Mutating a nanobody against a DNA-binding protein

Target sequence: MTDVKAIAKEVVKELKRGQSIVVTASDIALMCAYAPDSKPVRDMLADPTFPPCVSLVEGGTRRYLRKDVERWIERKFQDESRLALQTFRA

Starting nanobody, numbered sequentially along the chain: QVQLQESGGGLVQPGGSLRLSCAASGSVSSFNAMGWYRQAPGKQREPVAISLTSGITYYAEPVKGRFTISRDNAQNKVYLQMNSLKPEDTAVYYCWLLDVSYRRQSWGQGTQVTVSS

Here is the predicted structure of the unmutated complex.
Amino acid sequence: MTDVKAIAKEVVKELKRGQSIVVTASDIALMCAYAPDSKPVRDMLADPTFPPCVSLVEGGTRRYLRKDVERWIERKFQDESRLALQTFRA
Amino acid sequence: QVQLQESGGGLVQPGGSLRLSCAASGSVSSFNAMGWYRQAPGKQREPVAISLTSGITYYAEPVKGRFTISRDNAQNKVYLQMNSLKPEDTAVYYCWLLDVSYRRQSWGQGTQVTVSS
Repeated sequence: MTDVKAIAKEVVKELKRGQSIVVTASDIALMCAYAPDSKPVRDMLADPTFPPCVSLVEGGTRRYLRKDVERWIERKFQDESRLALQTFRA
Repeated sequence: QVQLQESGGGLVQPGGSLRLSCAASGSVSSFNAMGWYRQAPGKQREPVAISLTSGITYYAEPVKGRFTISRDNAQNKVYLQMNSLKPEDTAVYYCWLLDVSYRRQSWGQGTQVTVSS
């Protein structure tokens, strides 16, 4: 039996954060403090390693899991730092 | 696929300042490092300063406190403010980009900086 209290607690947690579980390109732009439909956002979404869409909304709007996007961004910053330091010291 | 264009080099007296600019065009990923290397006559190309998309910067020891790197992530531009220039800073300065996604380095054509009386 699914624990209704655990589900409700998670929903309340997300509401208190004021953040959606699913994000669009516009939401992703705001997460990164970029203008909507800016080159950095378009480049991010075109990256072959970017997380897959979780749904396609009628009319072409793509949606992604917020946690997938956040994890991807964190990994990219870590990779960027490591590669840059390796190159700089070489 | 990525092209880098430097500008801002020139001749300056010791103690003077110069500002280098570099614009990247083409297929640049959202996560990259941009920066500057330099090569003096008869020497190997050496790193000067690097700025990451995240805002983190790194400087080679000879330029710390005198050079400041900054960038415009939206336009993929990087700038190098060079203050308190010395004759030892005389070199061709190359814009450099590391594309994290493709693990690819790109180089500009270089701009001459000459510090001489």

All structures were computed, and the effect of each mutation was inferred from the predicted interface rather than measured.

The first mutant combined Ser29→Tyr, Ile50→Tyr, Tyr58→Phe and Tyr59→Trp. Ser29 and Tyr59 had only grazed the target, while Ile50 lay against target Ala84 and Phe88, and Tyr58 against target Leu85. The modelled interaction got stronger, and this became the baseline. Tyr29 packed on target Asp43 and hydrogen-bonded to Asp47, Tyr50 added target Leu85, and Phe58 added target Phe88, while Trp59 made no lasting contact. Fuller coverage of that hydrophobic helix face may have helped, though no mutation was isolated.

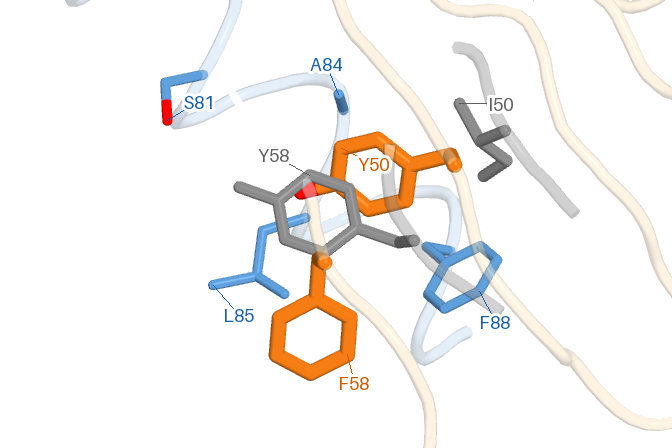
Ile50→Tyr and Tyr58→Phe near target Ala84, Leu85 and Phe88, with old side chains gray, new ones orange and target residues blue. The close-ups each come from a single predicted structure, whose polar contacts are dashed; only those that persist from model to model count as bonds in the text.

Next came Tyr29→Asn, Tyr50→Leu, Ser54→His and Ser101→Glu. Besides the new tyrosine contacts, these positions supplied Ser54's packing on target Phe77 and Ser101's hydrogen bond to target Lys76. The calculation disfavored the mutant and gave no reliable pose. Losing the reach of both tyrosines was one possible cause.

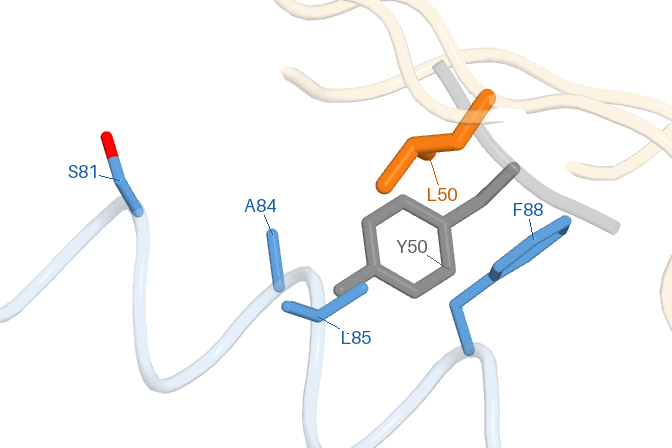
Tyr50→Leu beside target Ser81, Ala84, Leu85 and Phe88.

Tyr50→Pro and Leu52→Asp changed neighbors in CDR2, which had rested on target Ala84, Leu85 and Phe88 and on target Glu80 and Ser81, respectively. Predicted binding was worse, and the placement was uncertain. Proline could have distorted the strand, and aspartate would have brought a negative charge close to target Glu80.

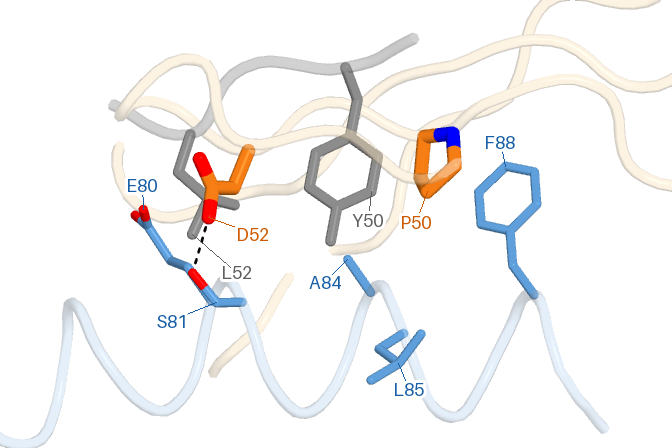
Leu52→Asp and Tyr50→Pro along target Glu80, Ser81, Ala84, Leu85 and Phe88.

Ser30→Lys, Thr53→Ala, Phe58→Val and Leu98→Asp were made together. Ser30 had hydrogen-bonded to target Asp43 and the Pro40 backbone, and Thr53 had brushed target Tyr34. Phe58 had covered target Leu85 and Phe88, and Leu98 target Leu83, Ala84 and Thr87. The modelled interaction got much weaker. No dependable pose emerged, but a carboxylate in Leu98's largely nonpolar setting seemed costly, as did losing the serine hydroxyl.

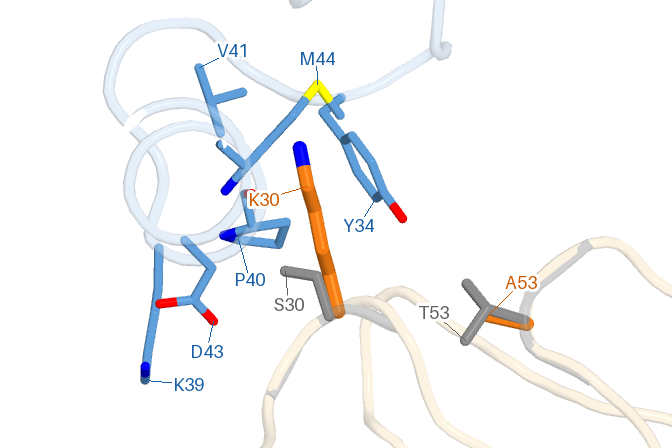
Ser30→Lys and Thr53→Ala, overlaid on the baseline pose, near target Tyr34, Pro40, Asp43 and Met44.

Val28→Leu lengthened a CDR1 side chain that had only skimmed target Lys39 and Asp43. Predicted binding was essentially unchanged, and the baseline stayed. Leu28 hydrogen-bonded to target Lys39 through its backbone, so the extra carbon apparently found little to do.

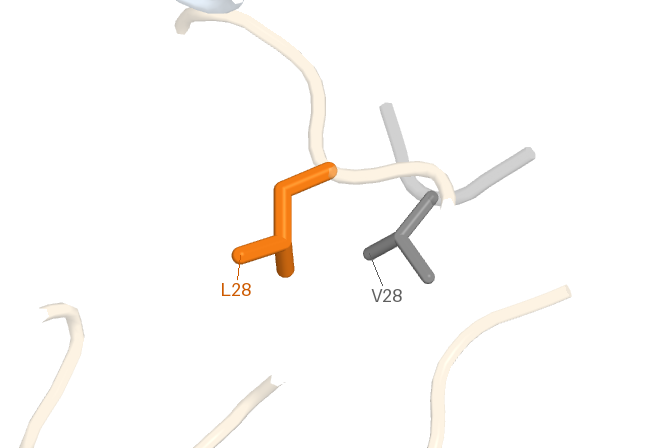
Val28→Leu, with no target residue near enough to be drawn.

Phe31→Val was paired with Gln105→Ser. Phe31 had nestled among target Met44, Trp72, Lys76 and Phe77, and Gln105 had leaned on target Thr87. This mutant was predicted to bind worse and could not be placed with confidence. Both replacements were shorter, and valine probably left much of the hydrophobic pocket empty.

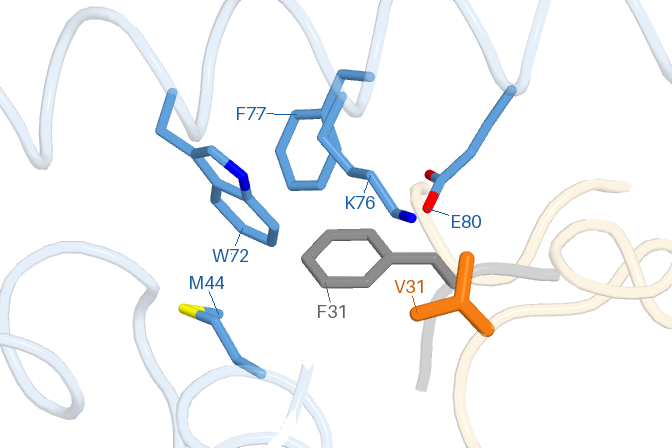
Phe31→Val among target Met44, Trp72, Lys76 and Phe77.

Val28→Ile and Leu98→Ile altered a residue at the fringe of target Lys39 and Asp43 and one packed on target Leu83, Ala84 and Thr87. The pair was disfavored by the calculation, with no trustworthy pose. Isoleucine branches closer to the backbone than leucine, so shape may have mattered at 98, although the change at 28 could also have contributed.

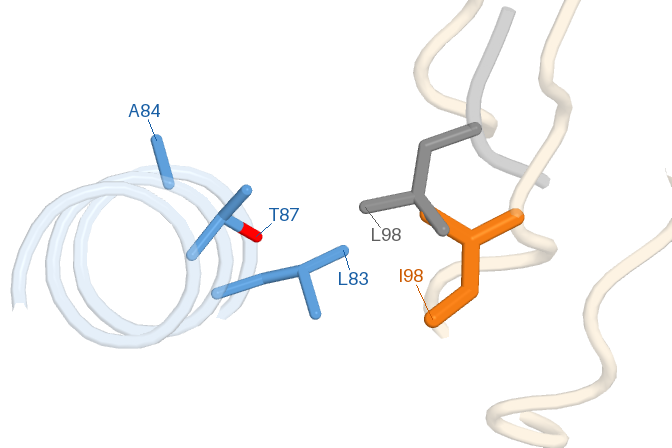
Leu98→Ile next to target Leu83, Ala84 and Thr87.

Another mutant carried Tyr29→Arg, Phe31→Gln, Tyr50→Glu and Val100→Trp. Tyr29 had engaged target Asp43 and Asp47, Phe31 the target's Trp72 pocket, Tyr50 the patch around target Phe88, and Val100 target Glu80 and Leu83. It was predicted to bind far worse, and its position was unresolved. Polar groups at the hydrophobic sites 31 and 50 were a likely burden, and tryptophan may have been too bulky.

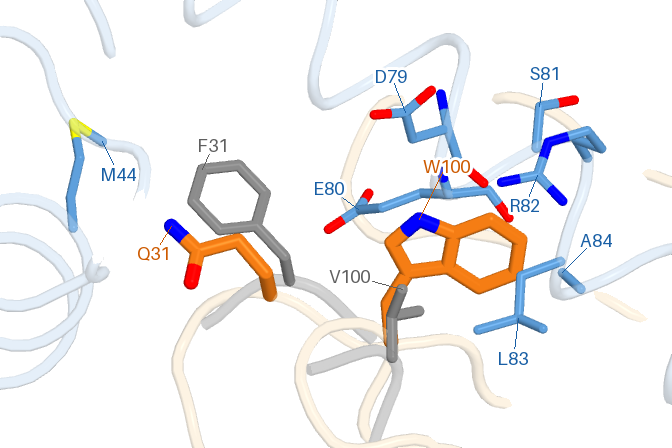
Val100→Trp and Phe31→Gln, superimposed on the baseline pose, near target Met44, Glu80 and Leu83.

Ser30→Arg, Phe31→Tyr, Asn32→Val and Ser54→Asp followed. Ser30 had bonded to target Pro40 and Asp43, Phe31 had filled its pocket, Asn32 had grazed target Glu80, and Ser54 had met target Phe77. The calculation strongly disfavored this set and offered no credible pose. Arginine and the added tyrosine hydroxyl might have crowded a closely fitted loop, but the effects could not be separated.

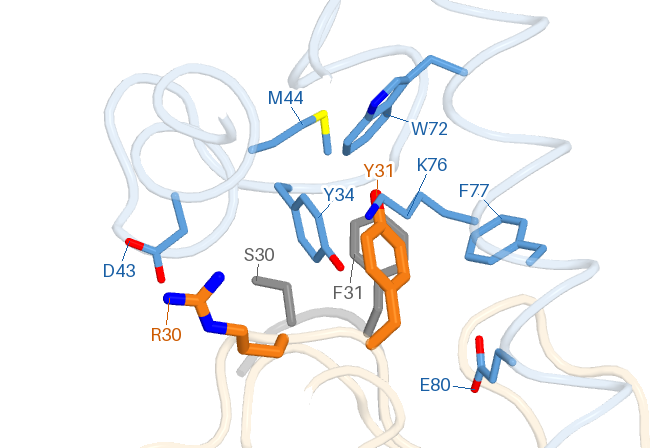
Phe31→Tyr and Ser30→Arg near target Tyr34, Asp43, Met44, Trp72 and Phe77.

Tyr29→Ser and Tyr50→Ile restored the starting residues where the tyrosines had reached target Asp43 and Asp47 and target Ala84, Leu85 and Phe88. The modelled interaction weakened, and the pose became uncertain. Since Phe58 and Trp59 were still present, at least one of the tyrosines appeared to have contributed to the first mutant's gain.

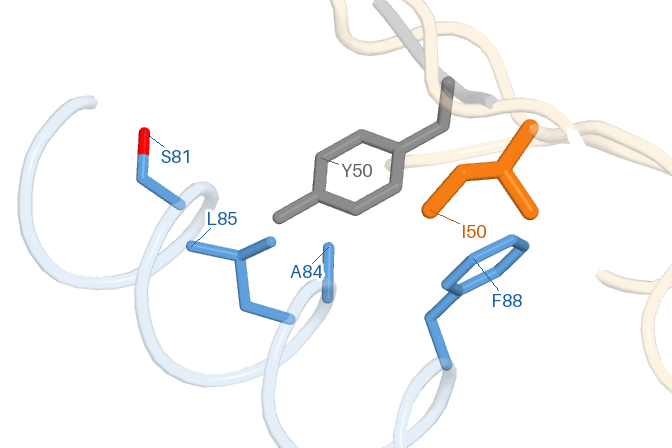
Tyr50→Ile facing target Ser81, Ala84, Leu85 and Phe88.

Val100→Tyr was tried alone, at the CDR3 position lying against target Glu80 and Leu83. Predicted binding got worse, with no convincing placement. A large ring probably did not fit against the helix here, which was consistent with the earlier mutant containing Trp100.

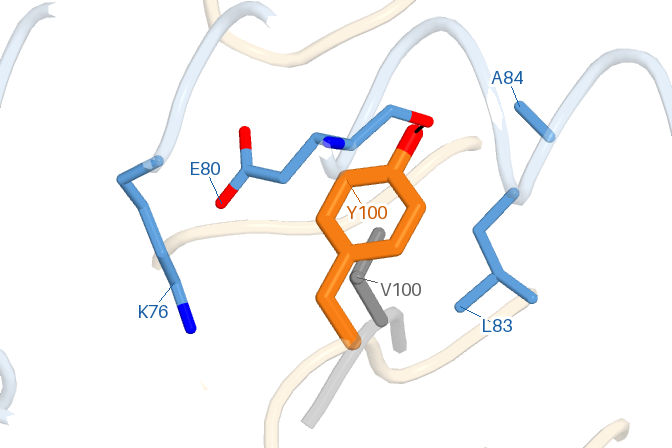
Val100→Tyr near target Lys76, Glu80, Leu83 and Ala84.

Phe31→Asp, also alone, replaced the ring held by target Met44, Trp72, Lys76 and Phe77. The calculation disfavored it and did not settle on a pose. Even with target Lys76 nearby, a small charged group seemed a poor substitute for aromatic packing, and here the loss could be assigned to position 31 itself.

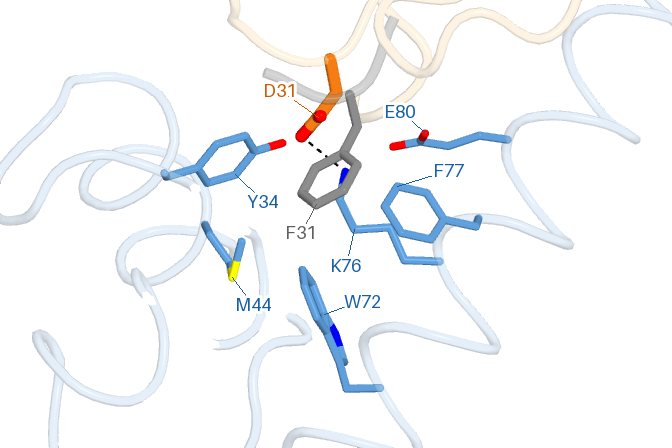
Phe31→Asp amid target Met44, Trp72, Lys76, Phe77 and Glu80.

Tyr29→Ser, Phe31→Ile, Ser54→Thr and Arg103→Gln were then combined. The old residues had touched, in order, target Asp43 and Asp47, the Trp72 pocket, Phe77 and Leu83. The modelled interaction was much weaker, and no pose could be trusted. Isoleucine kept position 31 hydrophobic but may not have matched a flat ring, and the other mutations could have compounded the loss.

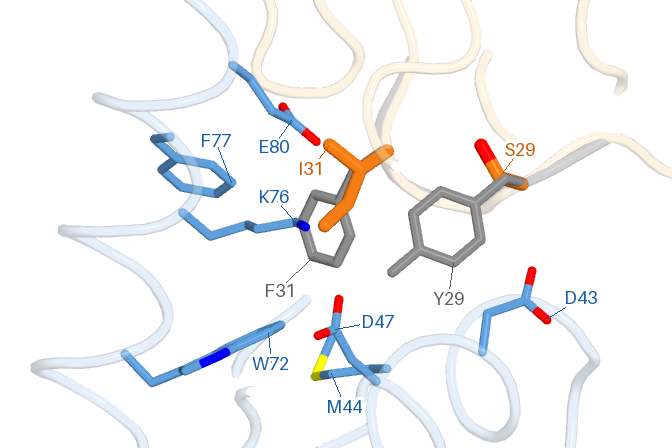
Phe31→Ile and Tyr29→Ser, laid over the baseline pose, near target Asp43, Met44, Asp47, Trp72 and Phe77.

Tyr29→Lys and Ser54→Asn again changed the residues contacting target Asp43 and Asp47 and target Phe77, respectively. This mutant was predicted to bind better and became the baseline. Lys29 packed on target Asp43 and formed a salt bridge with it, despite lying near the like charge of target Lys39, while Asn54 kept the contact with target Phe77. Charge pairing was a plausible reason, though Asn54 may have shared the credit.

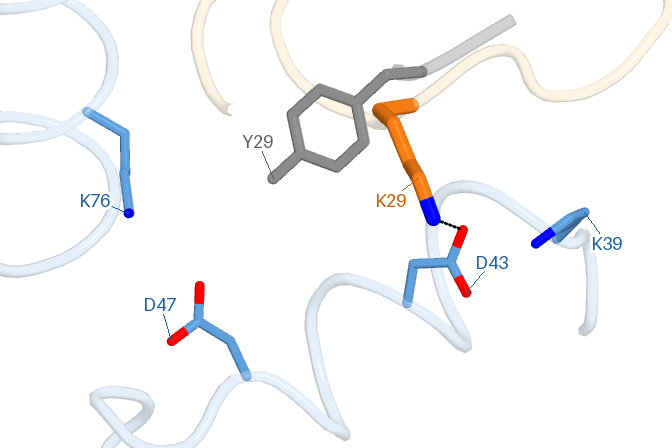
Tyr29→Lys near target Lys39, Asp43, Asp47 and Lys76.

Ala33→Pro changed a CDR1 residue that had been just within reach of target Glu80 and Ala84. The modelled interaction got much stronger, and the mutation was carried forward. Pro33 packed against both residues, Ser30 made hydrogen bonds to target Asp43, and the Phe31 backbone bonded to target Tyr34. Lys29 moved away from target Lys39 and also lost its salt bridge, so that bridge was evidently dispensable. Proline probably filled a small gap while holding the loop in a suitable shape.

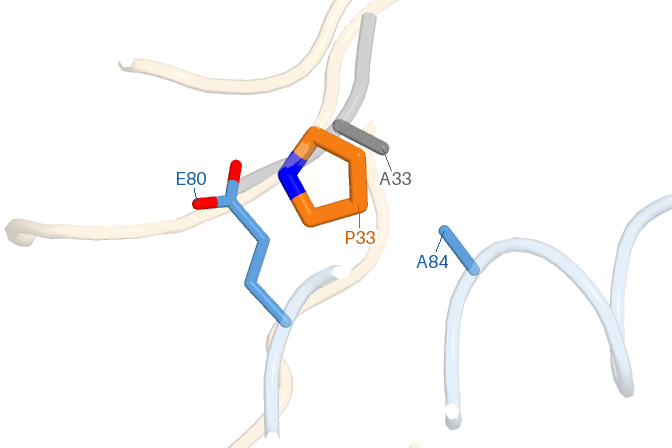
Ala33→Pro beside target Glu80 and Ala84.

Gly26→Ser was paired with Tyr50→His. The Gly26 backbone had hydrogen-bonded to target Lys39, and Tyr50 now lay on target Ala84 and Phe88. Predicted binding was far worse. Ser26 kept only a glancing contact with target Lys39. His50 bonded to the target's Ala84 backbone and packed on Thr87 and Phe88, while the nanobody's Leu98 and Gln105 lost target Thr87. Serine may have restricted a backbone that needed glycine's freedom, or the smaller, more polar ring may have shifted the packing.

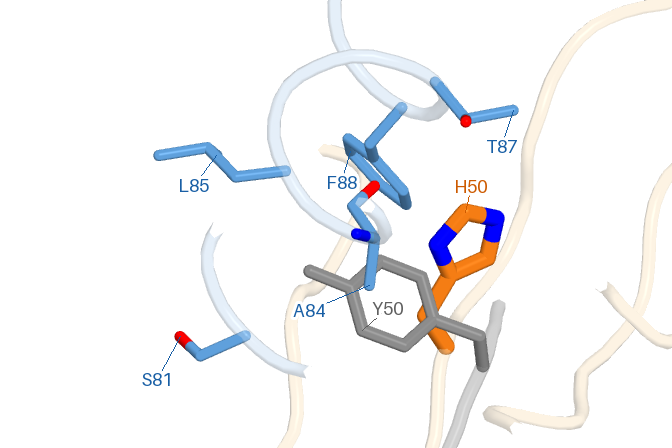
Tyr50→His near target Ala84, Leu85, Thr87 and Phe88.

Val28→Leu returned, this time with Ile56→Asp. Val28 had come to rest on target Pro40, and Ile56 had no persistent target contact. The calculation favored the pair, and it became the baseline. Leu28 still packed on target Pro40, and Asp56 stayed clear of the target, so the contacts did not explain the gain. Leu28 alone had been neutral on an earlier baseline, which left the credit unassigned.

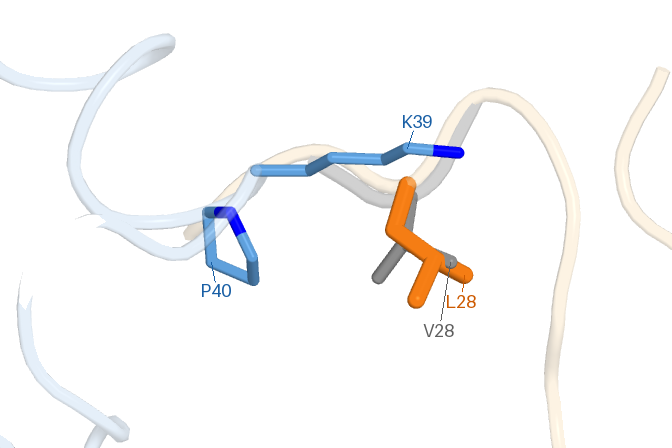
Val28→Leu near target Lys39 and Pro40.

That mutant was the best overall, with a confidently modelled interface and far stronger predicted binding than the start. It carried Val28→Leu, Ser29→Lys, Ala33→Pro, Ile50→Tyr, Ser54→Asn, Ile56→Asp, Tyr58→Phe and Tyr59→Trp.

Final sequence: QVQLQESGGGLVQPGGSLRLSCAASGSLKSFNPMGWYRQAPGKQREPVAYSLTNGDTFWAEPVKGRFTISRDNAQNKVYLQMNSLKPEDTAVYYCWLLDVSYRRQSWGQGTQVTVSS

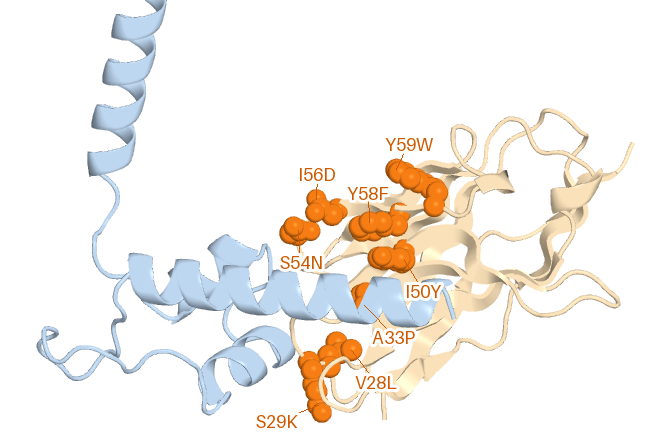
The final complex, with the target pale blue, the nanobody pale orange and side chains that differ from the start as orange spheres.

Taken together, the predictions favored a closely fitted CDR1. Its Phe31 occupied a pocket lined by target Cys32, Met44, Trp72, Ile73 and Lys76, and Pro33, the clearest single gain, sat on target Glu80 and Ala84. The favored loop also had a small hydrogen-bonding serine at 30 and a long lysine at 29, both against target Asp43, and glycine at 26 beside target Lys39.

Along the target's helix from Glu80 to Phe88, the predictions favored mostly nonpolar cover: aromatic Tyr50 on target Ala84 and Phe88, Leu52 on target Glu80 and Ser81, and Leu98 and compact Val100 on target Leu83. Target Glu80 also had polar partners, hydrogen-bonding with the nanobody's Thr53 and forming a salt bridge with its Arg71, which was never varied.

The clearest things to avoid were aspartate at 31 and tyrosine at 100, each disfavored alone. Other replacements for Phe31, smaller or charged residues in place of Tyr50, long basic side chains at 30, and aspartate at 52 or 98 were disfavored only alongside other mutations, so those warnings were less certain.